Changing a nanobody against iron superoxide dismutase

The target is iron superoxide dismutase, an enzyme that converts superoxide into oxygen and hydrogen peroxide.

Target sequence: MSFQLPQLPYAYNALEPHISKETLEFHHDKHHATYVNKLNGLVKGTEQEHKTLEELIKQKPTQAIYNNAAQAWNHAFYWKCMCGCGVKPSEQLIAKLTAAFGGLEEFKKKFTEKAVGHFGSGWCWLVEHDGKLEIIDTHDAVNPMTNGMKPLLTCDVWEHAYYIDTRNNRAAYLEHWWNVVNWKFVEEQL

The binder is a nanobody of 120 residues, numbered sequentially along the chain rather than by an antibody scheme.

Starting sequence: QVQLQESGGGLVQAGGSLRLSCAASGSVYRIYDADWDRQAPGKQRELVATIVSNGETVYADSVKGRFTISRDNAKNTVYLQMNSLKPEDTAVYYCNADIRRRPDSGFLYWGQGTQVTVSS

This is the structural model for those sequences.
Amino acid sequence: MSFQLPQLPYAYNALEPHISKETLEFHHDKHHATYVNKLNGLVKGTEQEHKTLEELIKQKPTQAIYNNAAQAWNHAFYWKCMCGCGVKPSEQLIAKLTAAFGGLEEFKKKFTEKAVGHFGSGWCWLVEHDGKLEIIDTHDAVNPMTNGMKPLLTCDVWEHAYYIDTRNNRAAYLEHWWNVVNWKFVEEQL
Amino acid sequence: QVQLQESGGGLVQAGGSLRLSCAASGSVYRIYDADWDRQAPGKQRELVATIVSNGETVYADSVKGRFTISRDNAKNTVYLQMNSLKPEDTAVYYCNADIRRRPDSGFLYWGQGTQVTVSS
Repeated sequence: MSFQLPQLPYAYNALEPHISKETLEFHHDKHHATYVNKLNGLVKGTEQEHKTLEELIKQKPTQAIYNNAAQAWNHAFYWKCMCGCGVKPSEQLIAKLTAAFGGLEEFKKKFTEKAVGHFGSGWCWLVEHDGKLEIIDTHDAVNPMTNGMKPLLTCDVWEHAYYIDTRNNRAAYLEHWWNVVNWKFVEEQL
Repeated sequence: QVQLQESGGGLVQAGGSLRLSCAASGSVYRIYDADWDRQAPGKQRELVATIVSNGETVYADSVKGRFTISRDNAKNTVYLQMNSLKPEDTAVYYCNADIRRRPDSGFLYWGQGTQVTVSS
């Protein structure tokens, strides 16, 4: 059994003008695909071949397998966290973000500060941990499920996520990204 | 602008050796994870060897004990030493790597491939 590159949940131009078609073509078809292909190569003919991405992330059989399984999972989740659909957060989601962070706009500010301030390549996450909502960042491939946290939203802050569109300007990328967040998907993860 | 270029392929008799190079040019701070893949005519592309940023290496069973992957960040180059070559090693060999232009950057890059032909 081999791991599959999932199709994008939308057309390659669906996130414009915020994330370009060219960025999605490279990010999905080259970067994400390569992690999936590397993972398949690493697990072929071993007991790991029949495990899920989540099992590989939690068990971490080797660093090579972890890196590629986590990146495959992280990217698949990232695509679902976005849409060109213009949805707004529900009253229920806003209430939870208000209780945890002081409001929707305060949540966005804190998330943006964490994402932009992450040193190096990595990910910024909204997670649930022990019944509480938290904003965390992780380096390179690291995934919060390794530490028992439940991902609710992620933003990719590797340069491959934004360099085509905004070059070194991660802050500009985050400003655009907020316009394409799939708030319905985020609520579904609660 | 970073580019990867493979070299060192060619024609070799069975039992011989080749060393493939995958050189990164441009603004390179460091090569992190890197792979060699290969594709024979009419076959699927397959992983040959990988080296992780922490130095861990993984090899396909078909090349284990014969091939060695290494990375030299002083030369911005990844190598594949191929010993005891067999006709079934005939393929185009491709490298790809996570190359950092700065400590805080990361992109995957792909080479164009180099032909290895092993005659019996």

The target's site includes helical stretches from Lys30 to Leu42, Gln63 to Asn67 and Glu159 to Arg170. It also takes in His139 on a strand, and loops carrying His118 to Ser121, Asp140 and Trp158. All structures and outcomes here are a model's predictions, and none has been measured. Each trial changes the incumbent, meaning the best nanobody so far, and is compared with it.

Trial 1. Glu56 to Gln in CDR2, together with Arg101 to Tyr in CDR3, is expected to reduce affinity sharply. In the incumbent, Glu56 hydrogen-bonds to the backbone of the target's Gln63 and Ala64, while Arg101 forms a salt bridge with the target's Glu159 and a hydrogen bond with its Tyr163. Tyrosine cannot make that bridge, but the variant has no reliable placement, and neither change can be singled out.

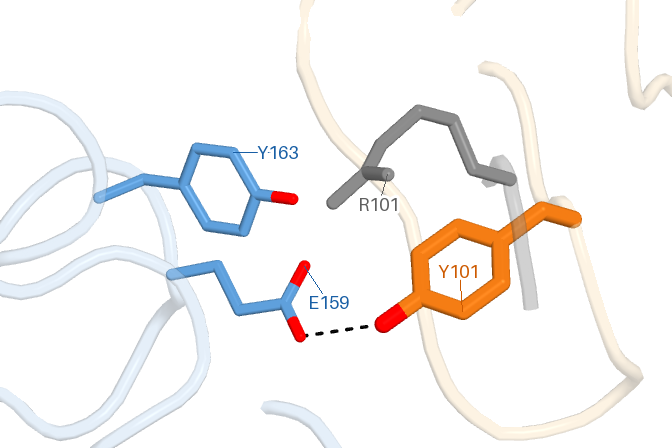
Arg101 to Tyr beside Glu159 and Tyr163, with the old side chain in gray, the new one in orange and target residues in blue. These views use one predicted model apiece and draw its polar contacts as dashes; the text counts only contacts that most of the models share.

Trial 2. With Gly106 to Pro in CDR3, the nanobody is predicted to bind worse. Glycine only grazes the target's Ser121, Trp158, Glu159 and His160, whereas proline rests against Ser121 and Trp158. Proline also restricts the backbone and removes its amide hydrogen, which may cost more than the added packing returns.

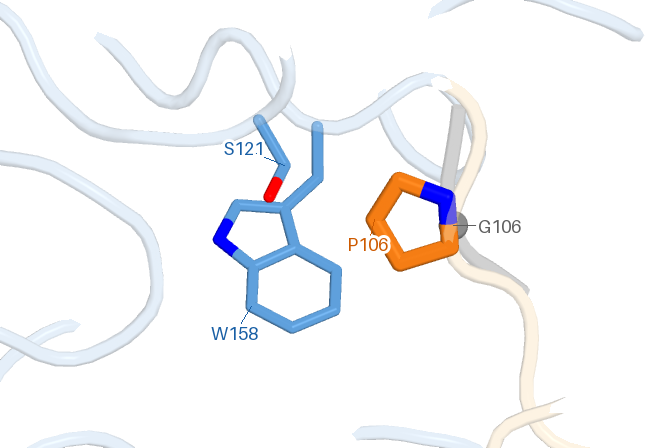
Gly106 to Pro, with the target's Ser121 and Trp158.

Trial 3. Asp104 to Phe, also in CDR3, underperforms in silico. Aspartate lies against the target's Gly120, close to the like charge of its Glu159. Phenylalanine removes that repulsion, packs against the target's Phe119 and Gly120, and makes a backbone hydrogen bond to its Ser121. These look like gains, so the contacts do not explain the result.

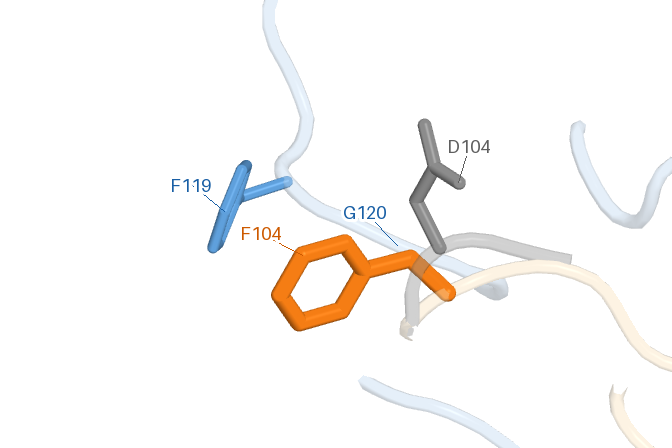
Asp104 to Phe, with the target's Phe119 and Gly120.

Trial 4. Pairing Val58 to Ala in CDR2 with Gly106 to Asp is predicted to be highly damaging. The model cannot place the variant with confidence. Alanine shortens a side chain that meets the target's Leu42, and aspartate brings bulk and negative charge near the target's Glu159. Either could contribute.

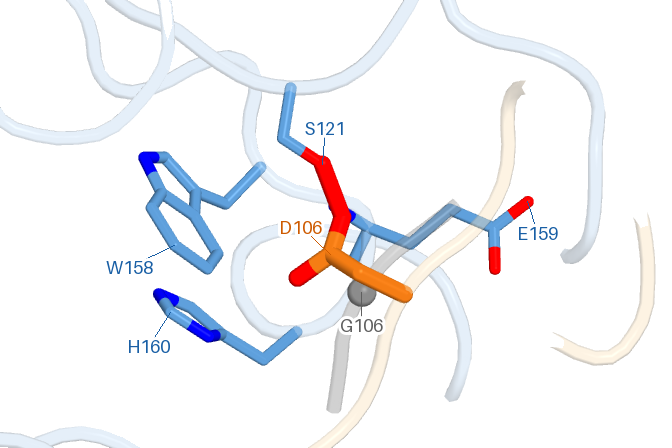
Gly106 to Asp, near the target's Ser121, Trp158, Glu159 and His160.

Trial 5. Asp35 to Gly in CDR1 is expected to hurt a great deal. The aspartate packs against the target's Lys38 and forms a salt bridge with it, while glycine keeps no stable contact. Since this change comes alone, it suggests that an acidic partner for Lys38 is valuable, although glycine may also loosen the nanobody's own structure.

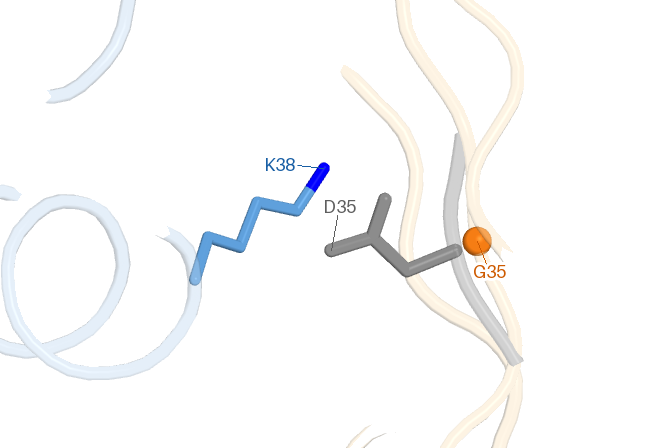
Asp35 to Gly, with the target's Lys38.

Trial 6. A variant carrying Tyr32 to Trp in CDR1, plus Arg101 to Lys and Pro103 to Ile in CDR3, is predicted to bind much worse. Trp32 gains a hydrogen bond to the target's Asp140, and Ile103 packs against its Phe119. Lys101, though still positive, loses the bridge to the target's Glu159 and only brushes its Tyr163. That loss may outweigh the gains, but removing proline could also unsettle the loop.

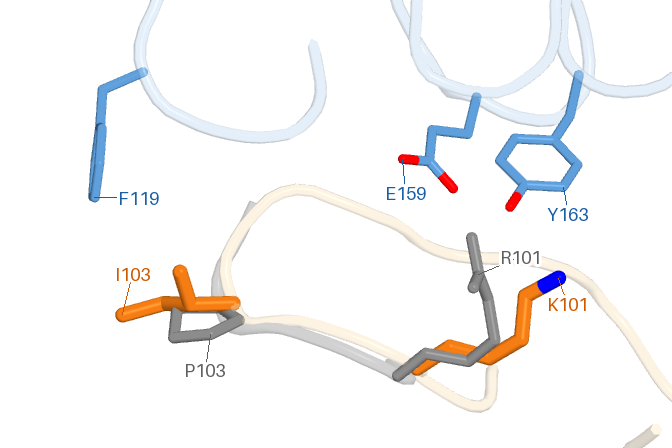
Pro103 to Ile and Arg101 to Lys, with the target's Phe119, Glu159 and Tyr163.

Trial 7. Arg101 to Trp is expected to reduce affinity. Tryptophan still packs against the target's Tyr163, but gives up both the hydrogen bond to it and the salt bridge to the target's Glu159. Together with the tyrosine and lysine variants, this suggests that arginine's long reach and charged, hydrogen-bonding tip suit this incumbent better than a ring or a charge alone.

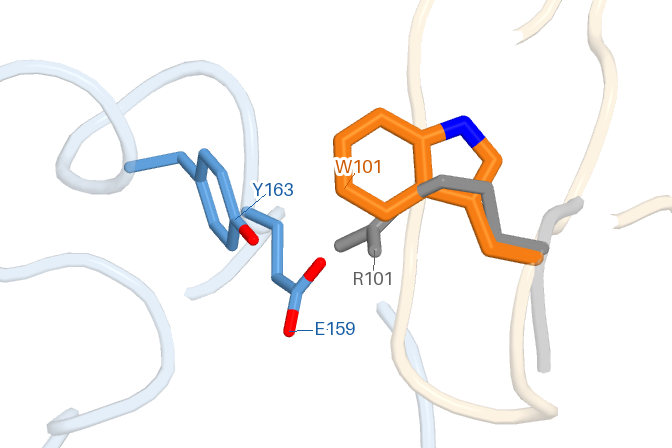
Arg101 to Trp, with the target's Glu159 and Tyr163.

Trial 8. Ser105 to Lys and Leu108 to Gly, both in CDR3, together underperform badly in silico. In the incumbent, Ser105 touches the target's Glu159, and Leu108 lies on the helix bearing the target's His31, Thr34 and Tyr35. Lysine might seem a natural partner for glutamate, but no trustworthy arrangement emerges. Stripping away the leucine is a plausible cause, though it is not tested separately.

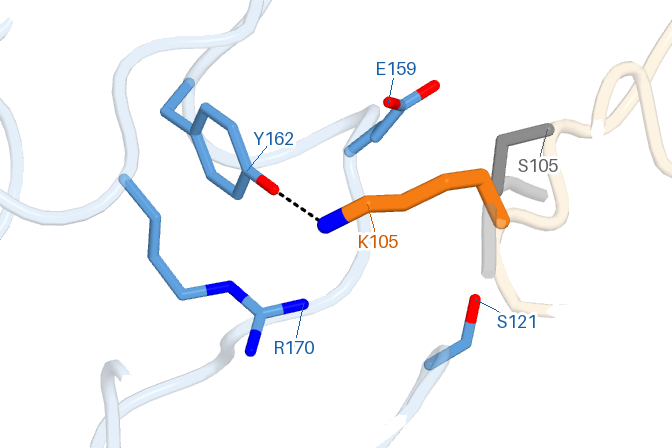
Ser105 to Lys, with the target's Ser121, Glu159, Tyr162 and Arg170.

Trial 9. Leu108 to Phe is predicted to be damaging. The ring keeps leucine's contacts with the target's His31, Thr34 and Tyr35 and extends to its Lys38. Meanwhile, the nanobody's framework residue Trp110 loses its hydrogen bond to Thr34. The larger side chain may shift how the binder sits on this helix, so an extra contact need not mean a better fit.

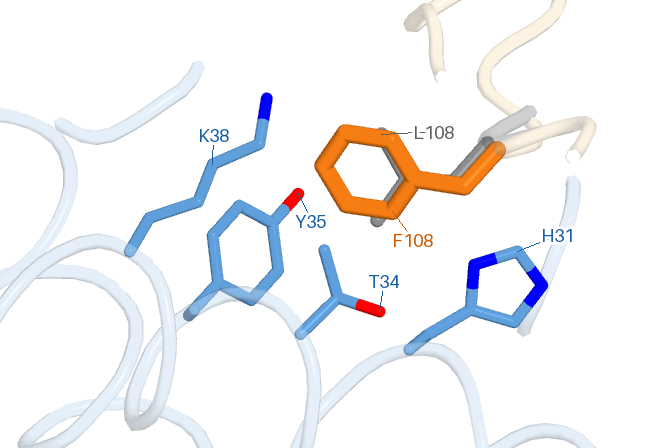
Leu108 to Phe, with the target's His31, Thr34, Tyr35 and Lys38.

Trial 10. Combining Asn54 to Lys in CDR2 with Arg100 to Lys and Leu108 to Ala in CDR3 is expected to reduce affinity greatly. In the incumbent, Asn54 hardly reaches the target's Gln63, Arg100 forms a salt bridge with the target's Asp140, and Leu108 covers part of the helix. Shortening the last two could weaken both contacts, but the variant's position is too uncertain to tell.

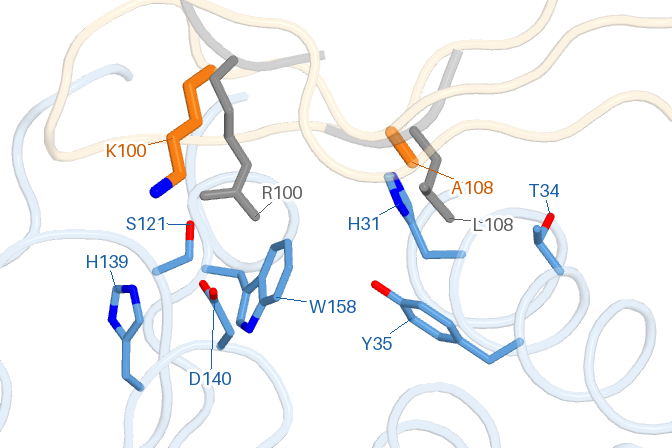
Leu108 to Ala and Arg100 to Lys, with target residues including His31, Thr34, Tyr35 and Asp140.

Trial 11. Ser105 to Tyr is expected to enhance affinity. Tyrosine keeps serine's contact with the target's Glu159, and also packs against the target's Gly120 and hydrogen-bonds to its backbone. The nanobody's Asp104 shifts from Gly120 and Glu159 toward the target's Phe119 and His139, making a backbone-to-backbone hydrogen bond with its Ser121. Although the binder's Phe107 loses touch with the target's Tyr163, the ring seems to seat the loop better overall. This variant becomes the incumbent.

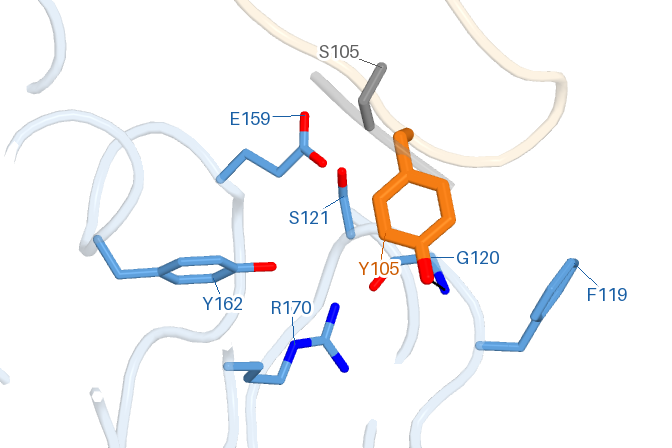
Ser105 to Tyr, with target residues including Phe119, Gly120, Ser121 and Glu159.

Trial 12. Asn96 to Asp and Asp104 to His, both in CDR3, together outperform the incumbent in silico. At position 96, a hydrogen bond to the target's Lys38 becomes a salt bridge. His104 keeps aspartate's contacts with the target's Phe119, His139 and Ser121, and the binder's Tyr105 now reaches Phe119 too. The new charge pair is an appealing explanation, but the credit cannot be divided. Both changes are carried forward.

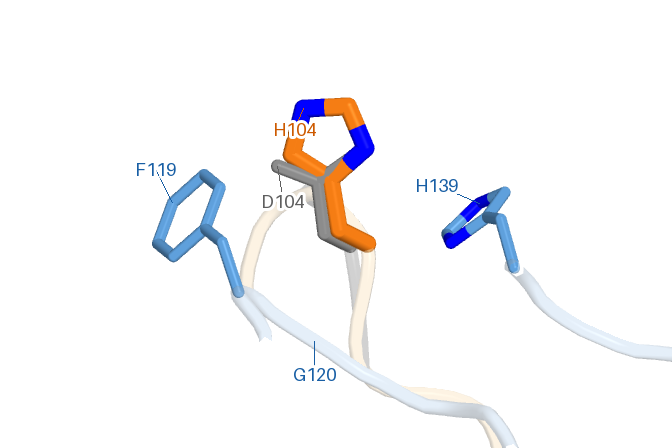
Asp104 to His, with the target's Phe119, Gly120 and His139.

Trial 13. With Val58 to Ala, His104 to Arg and, in CDR3, Phe107 to Thr, the nanobody is predicted to bind better. Arg104 keeps histidine's contacts and adds hydrogen bonds to the target's His139, Ser121 and Phe119 backbone. Elsewhere, packing recedes: Ala58 scarcely meets the target's Leu42, Thr107 leaves its Glu159 and only skims its His31 and His160, and the binder's Leu108 loses His31. Arginine's bonds may compensate, though no change is isolated. All three enter the incumbent, which suggests that Ala58 was not enough by itself to cause the drop in trial 4.

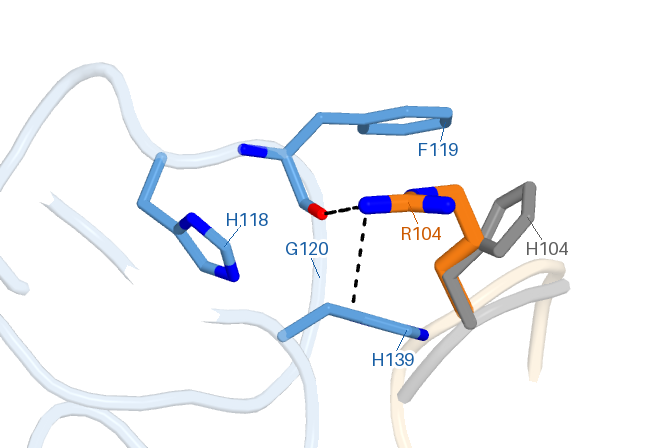
His104 to Arg, with the target's His118, Phe119, Gly120 and His139.

Trial 14. Asp33 to Thr in CDR1 is predicted to be very damaging. In this incumbent, Asp33 hydrogen-bonds to the target's Asn67. Threonine makes no lasting contact, and the binder's Arg104 also loses a backbone hydrogen bond to the target's Ser121. A short, branched side chain apparently cannot replace the carboxylate, and the disturbance seems to spread to CDR3.

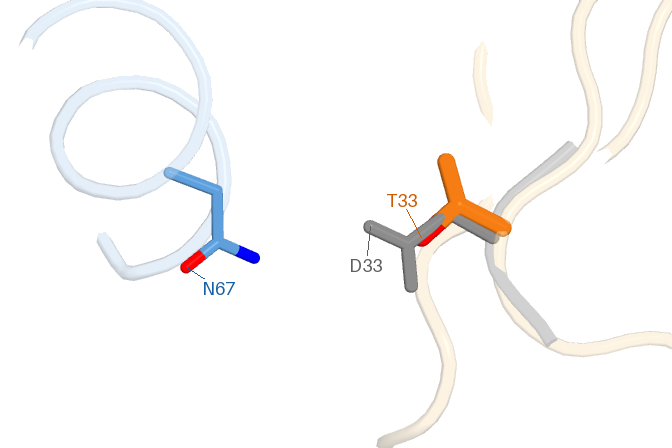
Asp33 to Thr, with the target's Asn67.

Trial 15. Making Asp96 to Ser, Arg104 to Gly and Leu108 to Phe together is expected to hurt. Serine loses the bridge to the target's Lys38. Gly104 retains backbone bonds to the target's Ser121 but gives up its Phe119 and His139, and Phe108 trades the target's Thr34 and Tyr35 for Lys38. Phe108 already underperforms alone in an earlier incumbent, so the cost of the other changes is unclear.

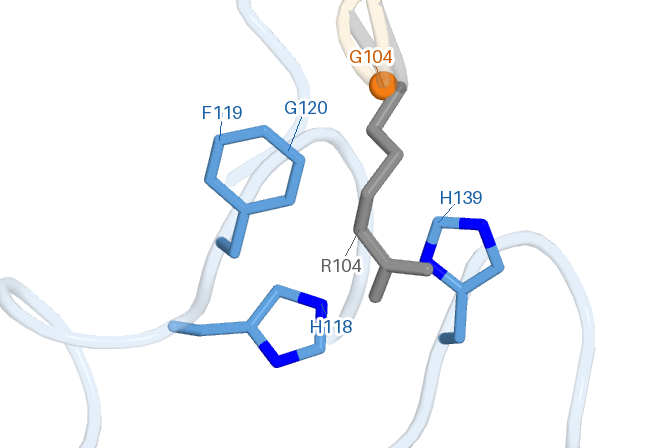
Arg104 to Gly, with the target's His118, Phe119, Gly120 and His139.

Trial 16. Asp98 to Ser in CDR3, along with Tyr105 to Gln, is predicted to make binding much worse. Position 98 loses only a faint touch on the target's Trp158, while Gln105 keeps the target's Glu159 but leaves its Phe119 and Gly120. The binder's Thr107 gains a hydrogen bond to the target's His160. However, the binder's Arg102 loses its bridge to Glu159, and Glu56 and Arg104 lose bonds to the target's Ala64 and Ser121. Either change could have disturbed the loop's seating.

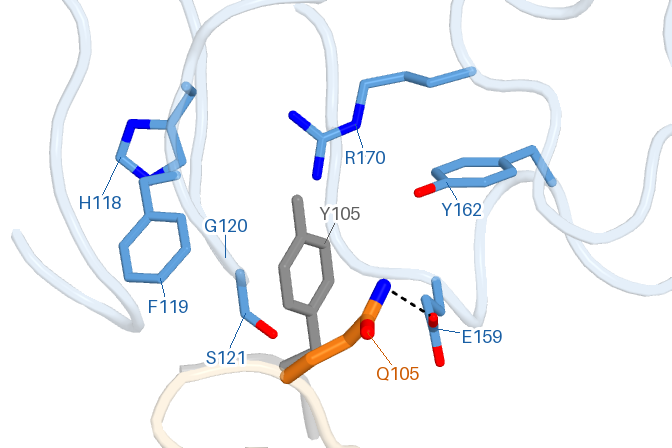
Tyr105 to Gln, with target residues including Phe119, Gly120 and Glu159.

Trial 17. The combination of Arg102 to Gly in CDR3, Tyr105 to Ser and Leu108 to Phe falls far behind in silico. Gly102 loses the bridge to the target's Glu159, Ser105 retains only a glancing contact there, and Phe108 swaps the target's Tyr35 for Lys38. The binder's Arg104 loses its hydrogen bonds to the target's Phe119 and Ser121. New contacts from the binder's Pro103, Gly106 and Thr107 suggest a rearranged loop that does not recover these losses.

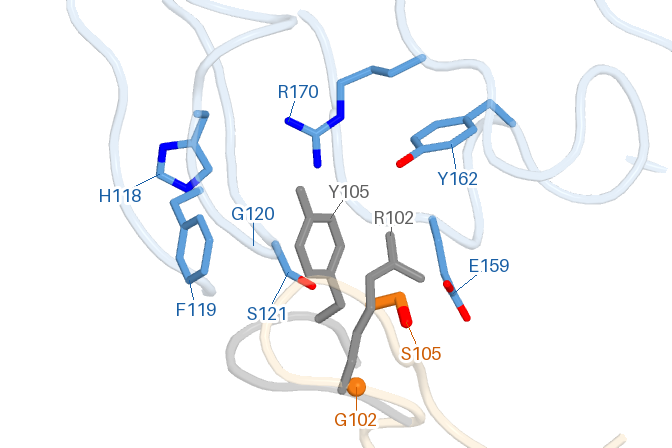
Tyr105 to Ser and Arg102 to Gly, with target residues including Phe119, Gly120, Ser121 and Glu159.

Trial 18. Gly106 to Tyr is expected to reduce affinity severely. The incumbent's glycine hydrogen-bonds through its backbone to the target's Ser121, whereas the tyrosine variant has no dependable placement. Considering proline and aspartate as well, this position probably has little room for a side chain or needs a backbone shape that glycine adopts most easily.

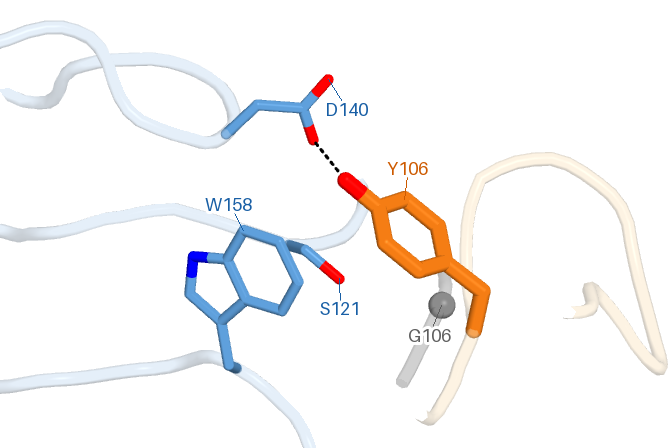
Gly106 to Tyr, with the target's Ser121, Asp140 and Trp158.

The best design is the one from trial 13, carrying Val58 to Ala, Asn96 to Asp, Asp104 to Arg, Ser105 to Tyr and Phe107 to Thr. It is predicted to bind far better than the starting nanobody, and its interface is modelled with confidence.

Final sequence: QVQLQESGGGLVQAGGSLRLSCAASGSVYRIYDADWDRQAPGKQRELVATIVSNGETAYADSVKGRFTISRDNAKNTVYLQMNSLKPEDTAVYYCDADIRRRPRYGTLYWGQGTQVTVSS

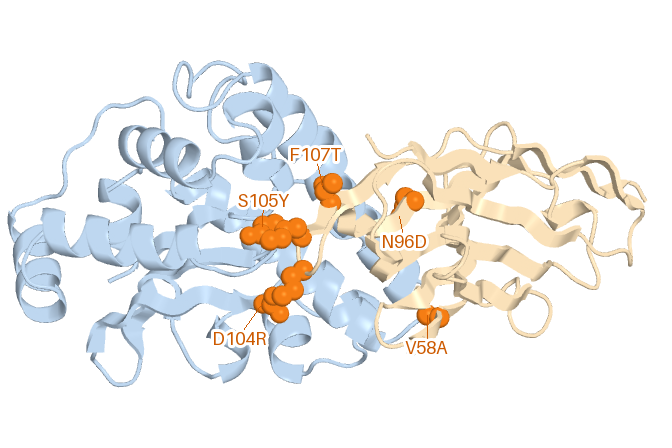
The whole final complex, with the target in pale blue, the binder in pale orange and side chains that differ from the start as orange spheres.

The predictions favor a CDR3 fitted closely to the target's Phe119 to Ser121 loop. Tyrosine at binder position 105 has the clearest support, spanning the target's Phe119, Gly120 and Glu159. Beside it, glycine at 106 allows a backbone bond to Ser121. Arginine at 104 offers both packing and hydrogen bonds to Phe119 and His139, though it is tested only alongside other changes.

Around that loop, the predictions favor complementary polar groups. The binder's Asp35 and Asp96 face the target's Lys38, and Asp33 meets its Asn67. Arginines at 100 and 102 pair with the target's Asp140 and Glu159. Arg101 is preferred in the starting design, although it has no notable contact in the final one.

On the helices, the favored design keeps Leu108 against the target's Thr34 and Tyr35, and Trp110 against its Lys30, His31 and Thr34. The binder's Leu47 covers the target's Gly41 and Leu42, while Val52 and Glu56 meet its Gln63 and Ala64. Smaller side chains at 58 and 107 are predicted to be tolerated in this setting.

The predictions argue against removing the aspartates at 33 or 35, adding a side chain at 106, or placing phenylalanine at 104 or 108. Those phenylalanines add contacts yet underperform in silico, so each change is best judged by its effect on the whole interface.